# A minibinder against a DUF4625 domain-containing protein from Formosa

The surface in question is mostly β-sheet, rich in tyrosines and acidic along one stretch. It belongs to a DUF4625 domain-containing protein from Formosa, and the sequence here may be just one domain of it. Our 68-residue minibinder pairs short strands with the sheet's edge, reaches a loop toward a neighbouring strand and lays a helix across the aromatic face.

Target: MKKLLLLFIATLTLTSCDTDDDYSGYTYEYLTTENATVPEDMEVGESYKIYITYIQPTSCYTFDSLYYYKTTEVLEDEEGEELPFTTEVRTIAVVNRIIESSETECEDLNEETEISFTFIPEEAGPYLFKFWAGTDENGEDVFLEFERDIVNVL

Starting binder: QLKRKVIEESPVPFVSKSALNKNPDDPKNVAISLKYPGLLADSGLSFRERMEIFLRIYQEILEERQQQ

Modelled complex:
């Protein structure tokens, strides 16, 4: 069942998928981040690598992409007044694709897998890196968090 | 006691394997970016609920590209 009604007026579904019965394709899933490495002492304009570790559950999982959400955030005092500085927040999650073929046997692996991405900060100031690490017992999202103060070199 | 408030947000990119080495923080380096003002505004949805919606849309886009 397709759930496309959240985006637009309903009339745009005429070019949907052609066949469903023997179609071999992928589903996509977020995986929890087990660990991340964010460099210390970063400087504006310099190139760094950020490393992410996750568990590959079965042989049918393959890295696909990163969810990478940028926000600028401010603290408010108890009266609702914004404090005079902002934090650059990066919220990140690992996406795998999973083979959907009924003919493919998926072997359990539970194997630690590492990926990295390039990070070149364009602005100085406080940063918060948040890596989605699943949910707790209450169903609340859990993040591995890394605070960094990125500076300009004079 | 202090609350954190979002004052600015970007489209949500899905950074493909080929773009990992190209500074994903720069939106020019990503192939797919999703912006849904109604979903990113005060929608009442949790973070994970929004992530799942974005993932479904991402999958639909990839399937459409594969059909062409």
């Amino acid at each position: 069942m397709k759930k496309l009604l959240l985006l637009f007026i309903a009339t745009l579904t005429l070019t949907s998928c052609d066949t469903d019965d023997d179609y071999s394709g992928y589903t996509y899933e977020y995986l929890t981040t087990e660990n991340a490495t964010v460099p210390e002492d970063m400087e504006v304009g310099e190139s760094y690598k950020i490393y992410i570790t996750y568990i590959q559950p079965t042989s049918c999982y393959t890295f696909d992409s990163l969810y990478y959400y940028k926000t600028t955030e401010v603290l408010e005092d108890e009266e609702g007044e914004e404090l005079p500085f902002t934090t650059e927040v990066r919220t990140i999650a690992v996406v795998n694709r999973i083979i959907e073929s009924s003919e493919t046997e998926c072997e359990d692996l539970n194997e630690e897998t590492e990926i990295s991405f390039t990070f070149i900060p364009e602005e100085a100031g406080p940063y918060l890196f948040k890596f989605w690490a699943g949910t707790d017992e209450n169903g609340e999202d859990v993040f591995l968090e890394f605070e960094r103060d990125i500076v300009n070199v004079l | 006691q202090l609350k954190r408030k979002v004052i600015e947000e970007s489209p949500v990119p899905f950074v493909s394997k080929s773009a990992l080495n190209k500074n994903p923080d720069d939106p020019k380096n990503v192939a797919i970016s999703l912006k849904y003002p109604g979903l990113l505004a005060d929608s009442g949805l949790s973070f994970r609920e929004r992530m799942e919606i974005f993932l479904r849309i991402y999958q639909e886009i990839l399937e459409e590209r594969q059909q062409q």

Every structure and binding effect here comes from computer prediction, not experiment. Each design changes one binder residue in the working design, the best so far, and is compared with it.

## Design 1: L2H

Q: Near the binder's N-terminus, L2 rests against target L75 and D77. Does L2H improve complementarity at the interface?

A: No, predicted binding is unchanged, and we keep leucine. H2 retains those neighbours, reaches target E76 and L83, and hydrogen-bonds to the E76 backbone. At a chain end that is probably mobile, extra contacts may be worth little.

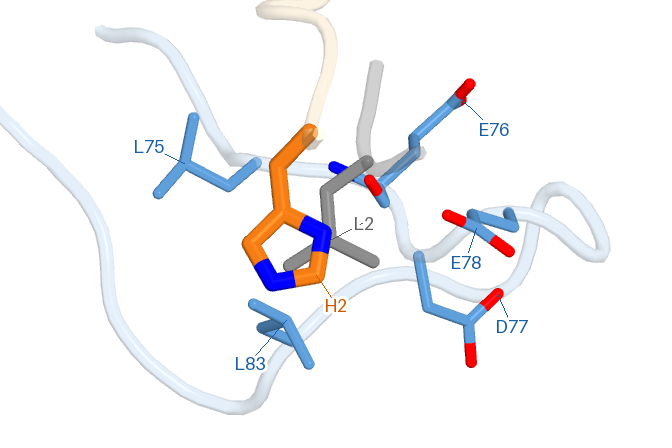
L2H beside target L75, E76, D77 and L83, with the old side chain gray, the new one orange and target residues blue. Throughout, dashed lines are the polar contacts of just the one model drawn; only those that persist from model to model count as bonds in the text.

## Design 2: F54M

Q: F54, in the binder's helix, only grazes target Y30 and Y67. True or false: F54M would boost affinity for the target.

A: True, predicted affinity goes up, and F54M enters the working design. M54 settles against target Y67, and binder E52 now meets target Y30, although binder Q59 loses its hydrogen bond to the target Y26 backbone. A flexible methionine may fit beside these tyrosines more easily than a rigid ring.

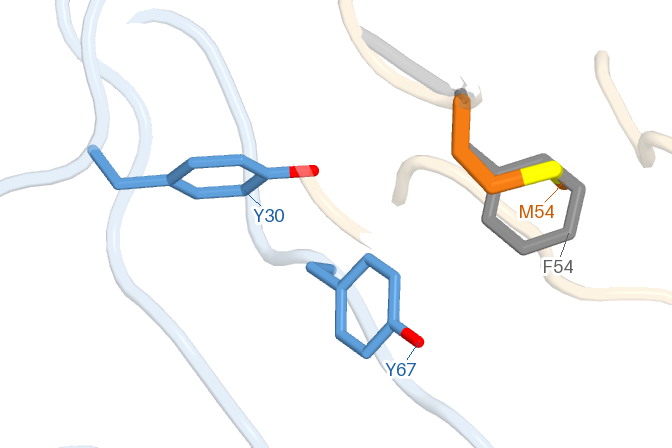
F54M with target Y30 and Y67.

## Design 3: L55E

Q: Next along the helix, L55 lies against target Y28, E29, Y30 and V95. Would the L55E variant be preferred over the working design?

A: No, the working design is predicted to bind far better. The variant has no reliable pose, so we cannot read its contacts. It probably suffers from putting a carboxylate into a largely hydrophobic patch, close to the like charge of target E29.

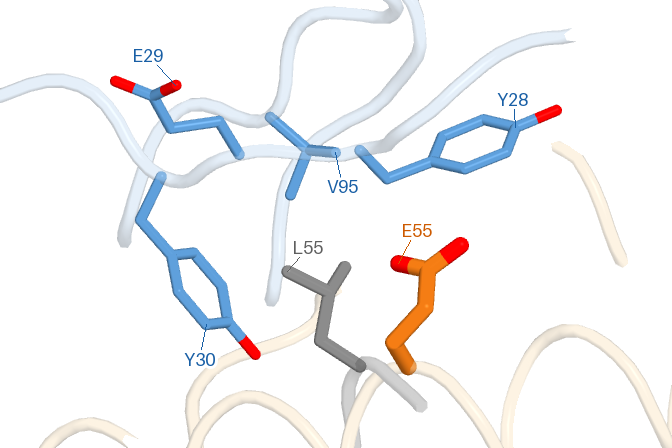
L55E laid onto the earlier design's pose, with target Y28, E29, Y30 and V95.

## Design 4: K3L

Q: K3, in the binder's first strand, pairs backbone to backbone with target E76. Should we prioritize K3L when choosing binders to make?

A: No, deprioritize it; predicted binding falls sharply. The pose shifts, L3 holds no lasting contact, and binder R4 loses its salt bridge to target E73. Leucine can form the same backbone bonds, so the cause is uncertain, but lysine's charge may help align the strand with this acidic stretch.

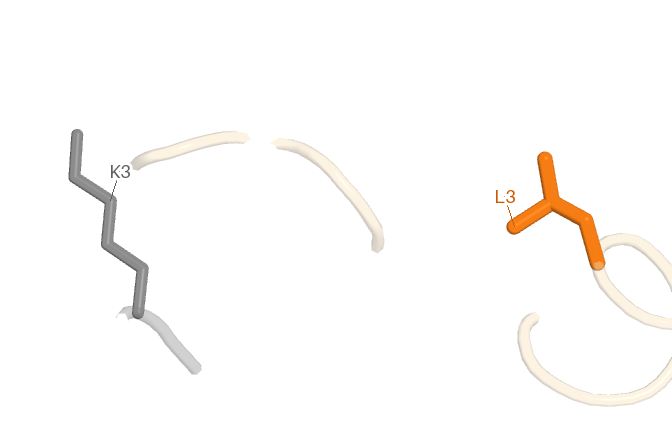
K3L with the two binders superimposed and no target residue near enough to draw.

## Design 5: L55M

Q: Return to binder L55, nestled among target Y28, E29, Y30 and V95. Is the L55M variant worse at binding than the working design?

A: Yes, it is predicted to be worse, so leucine stays. M55 touches the same residues, while nearby contacts rearrange: binder F47 leaves target Y67, and binder E52 leaves target Y30. Taken with the larger loss from glutamate, this suggests that the site wants both hydrophobicity and leucine's branched shape.

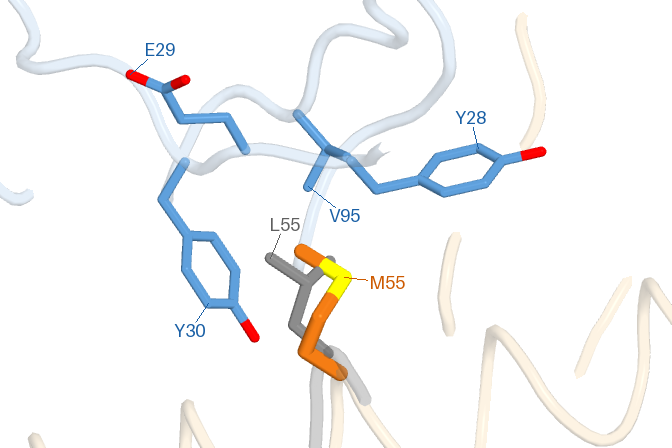
L55M with target Y28, E29, Y30 and V95.

## Design 6: N23H

Q: In the binder's loop, N23 touches target I120 and hydrogen-bonds to its backbone. Would N23H leave the binder binding any differently?

A: Yes, far more weakly in the prediction, and we discard it. H23 finds no stable partner, the pose moves, and binder P13 loses its backbone pairing with target Y68. The compact amide probably pins the loop in a way the bulkier ring cannot.

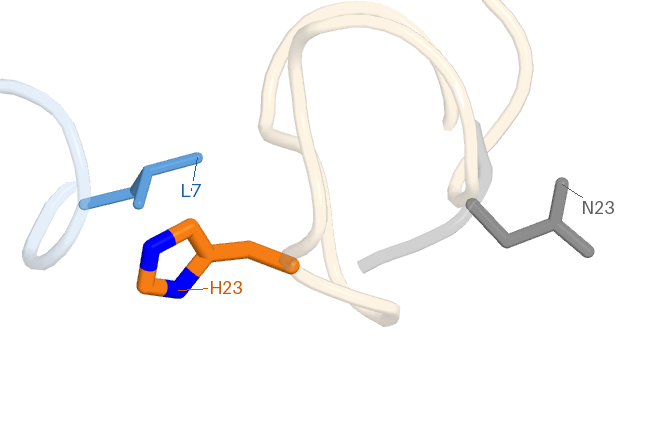
N23H with the two binders superimposed, showing target L7.

## Design 7: P13F

Q: P13, in the binder's second strand, lies against target Y68 and shares a backbone hydrogen bond with it. Does P13F improve the fit to the target?

A: Yes, modelled binding improves, and P13F joins F54M in the working design. F13 keeps both interactions. Elsewhere, binder N21 hydrogen-bonds to target K49, binder D25 forms a salt bridge with target K70, and binder R56 bonds to the target Y28 backbone. Proline lacks a backbone NH and suits strands poorly, so replacing it may let the strand settle.

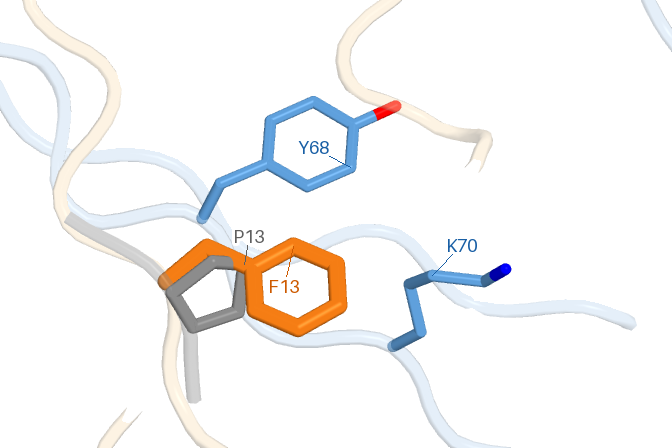
P13F with target Y68 and K70.

## Design 8: N21D

Q: Binder loop residue N21 hydrogen-bonds to target K49. True or false: N21D would raise affinity.

A: False; computed affinity drops steeply, and asparagine stays. D21 does form a salt bridge with target K49, but the pose shifts, and binder L2 and K3 let go of target L75, E76 and D77. Added negative charge may be unwelcome on so acidic a target, though the local contacts do not explain that distant loss.

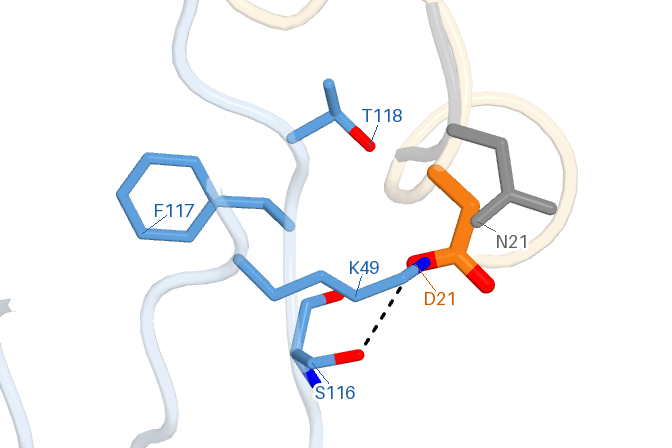
N21D with target K49, S116, F117 and T118.

## Design 9: F13S

Q: Binder F13 now meets target Y68 through both backbone and side chain. Would the F13S variant be preferred for engaging the target?

A: No; neither is predicted to bind better, and F13 remains. S13 keeps the backbone bond but gives up the packing, and binder D25 loses its salt bridge to target K70. Since serine does about as well as phenylalanine, the earlier gain probably came from removing proline.

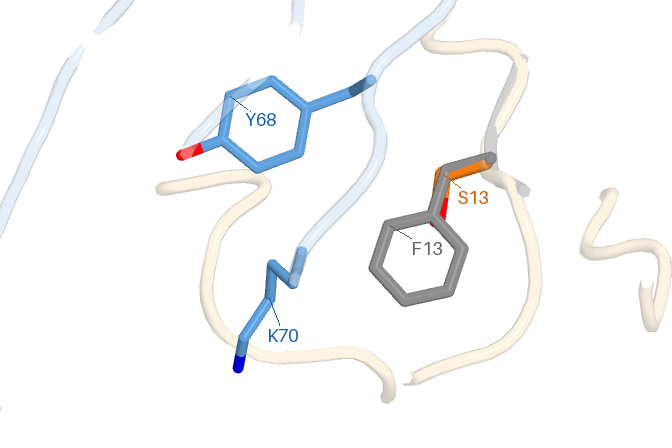
F13S with target Y68 and K70.

## Design 10: E8S

Q: E8, in the binder's first strand, pairs with the backbone of target T72. Should E8S move up our list of binders to make?

A: There is no particular reason; predicted binding is unchanged, so E8 stays. S8 preserves the pairing and adds a hydrogen bond to target T72, while binder Y58 slips off target Y28. The backbone seems to do the work at this position.

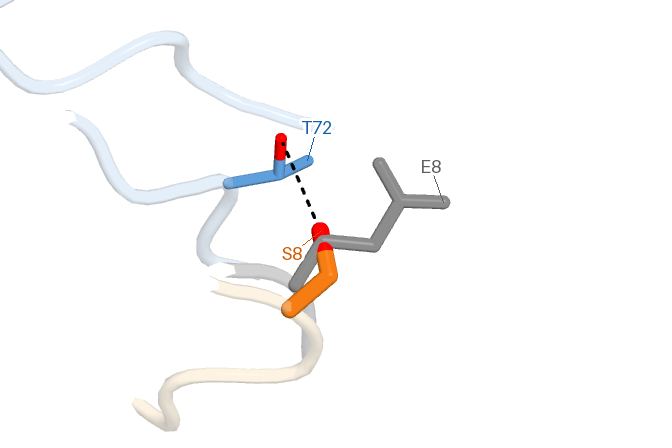
E8S with target T72.

## Design 11: P24A

Q: Binder loop residue P24 sits against target F117. Is the P24A variant a poorer binder than the working design?

A: No, it is equivalent in the model, and we retain proline. A24 touches target Y68 as well as F117 and makes a backbone hydrogen bond with target T118. The new contacts may merely offset the rigidity that proline lent the loop.

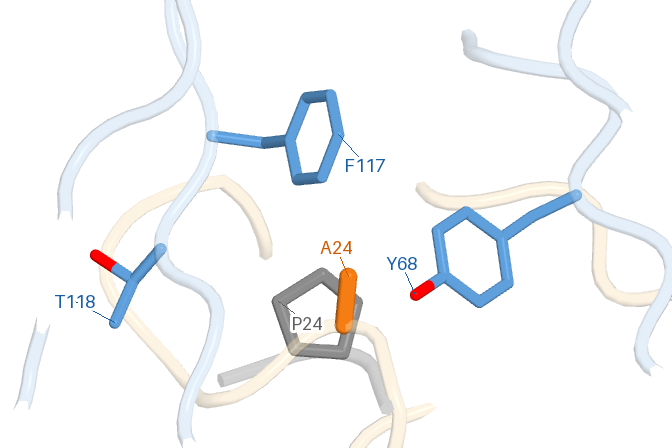
P24A with target Y68, F117 and T118.

## Design 12: Y36E

Q: Y36, in a binder loop, has no consistent contact with the target. Would Y36E make any difference to binding?

A: No, essentially none is predicted, and the mutation is not kept. E36 just brushes target Y69, and binder F47 gains a backbone hydrogen bond to target D141. The position is probably too peripheral for its charge to matter much.

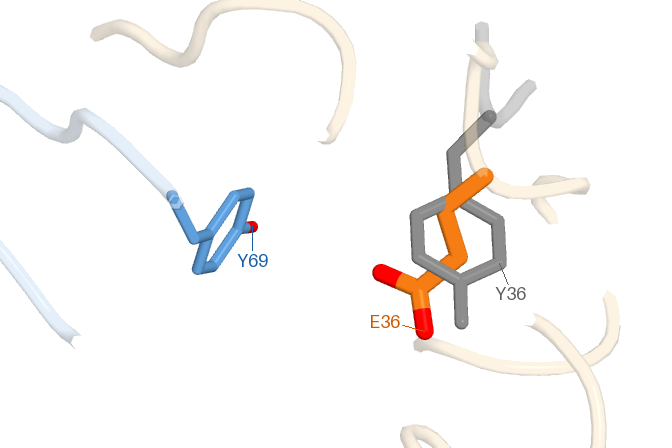
Y36E with target Y69.

## Design 13: S16A

Q: S16, just past the binder's second strand, makes only glancing contact with target D64 and S65. Does S16A make the surfaces more complementary?

A: No, predicted binding worsens greatly, so serine stays. A16 skims the same residues, yet far away binder L2 loses target L75 and D77, and binder R4 comes close to the like charge of target K130. The contacts at position 16 do not account for this; perhaps the hydroxyl helps shape the binder's own loop.

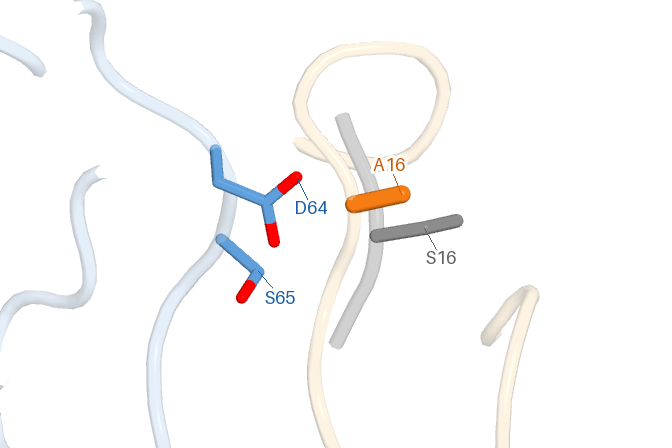
S16A with target D64 and S65.

## Design 14: L2I

Q: Binder L2 still leans on target L75 and D77. True or false: L2I would strengthen binding.

A: False; expected affinity stays level, and L2 is retained. I2 touches target L75 but no longer D77. Histidine added contacts here and isoleucine removes some, with little effect either way, which suggests a tolerant position.

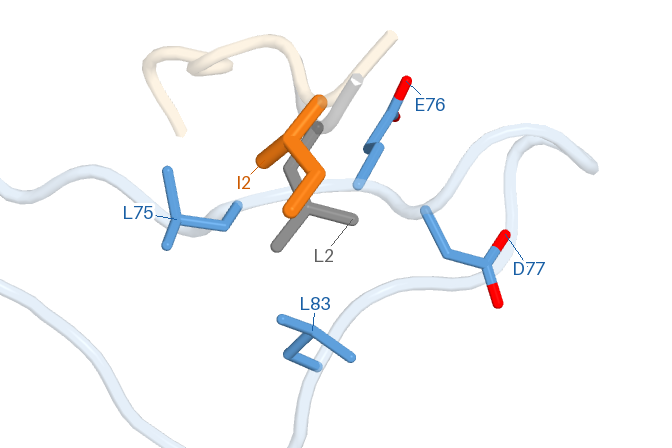
L2I with target L75, E76, D77 and L83.

## Design 15: E63M

Q: Near the end of the binder's helix, E63 scarcely reaches target Y26. Would we choose the E63M variant over the working design?

A: No; the two are predicted to bind about equally, so nothing changes. M63 lies against target Y23, outside the main site. That part of the target may be too flexible to reward a new hydrophobic contact.

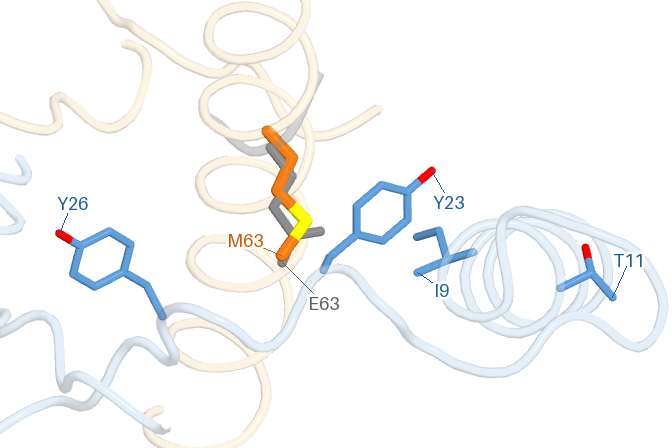
E63M with target I9, T11, Y23 and Y26.

## Design 16: L40G

Q: Binder loop residue L40 touched target Y69 at the start but has no persistent contact in the working design. Does L40G deserve priority?

A: Yes, prioritize it; predicted binding rises, and L40G is carried forward. G40 has no lasting contact either, but binder R50 gains a hydrogen bond to target Y69, and binder E52 returns to target Y30. The benefit looks indirect: glycine may free the loop to seat the helix better.

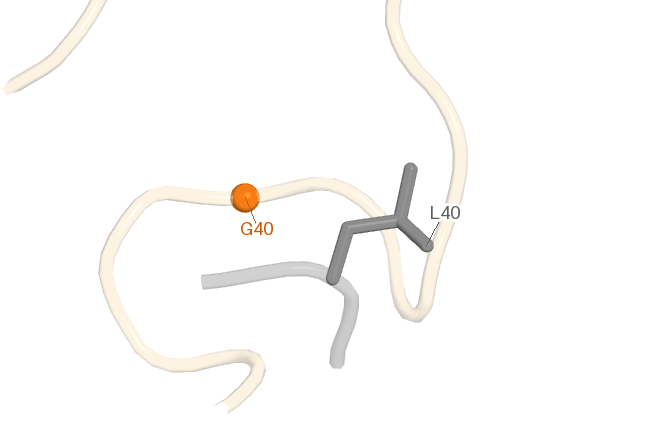
L40G with the two binders superimposed and no target residue within drawing range.

## What this target wants

The best design overall is P13F/L40G/F54M, which is predicted to bind far better than the starting binder.

Final binder: QLKRKVIEESPVFFVSKSALNKNPDDPKNVAISLKYPGLGADSGLSFRERMEIMLRIYQEILEERQQQ

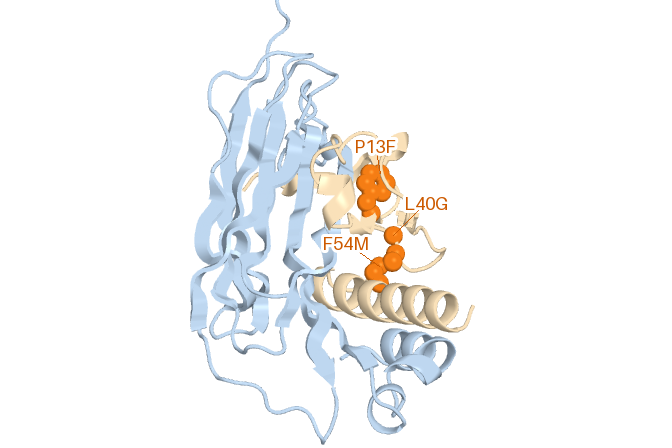
The whole final complex, with the target pale blue, the binder pale orange and side chains that differ from the start as orange spheres.

The predictions favor continuous backbone pairing between binder residues 3 to 15 and target L66 to E76. That means avoiding proline at binder position 13, where phenylalanine and serine both serve. They also favor a basic N-terminal strand, with K3 retained and R4 and K5 forming salt bridges to target E73, E76 and E82.

In the binder's loop, the predictions favor serine at 16 and neutral asparagines at 21 and 23, facing target K49 and I120. Binder L20 against target F63, L66 and F117, and binder D25 between target K70 and R90, also anchor the modelled interface, though neither was mutated.

On the aromatic face around target Y28, Y30 and Y67, the predictions favor hydrophobic helix residues of the right shape: leucine at 55 and methionine at 54, alongside the untested F47 and M51, with glycine at 40 in the preceding loop. Binder positions 2, 8, 24, 36 and 63 tolerate the mutations tried, and new contacts there bring no predicted gain. What the predictions disfavor most is acid at 21 or 55, histidine at 23, leucine in place of K3 and the loss of the S16 hydroxyl.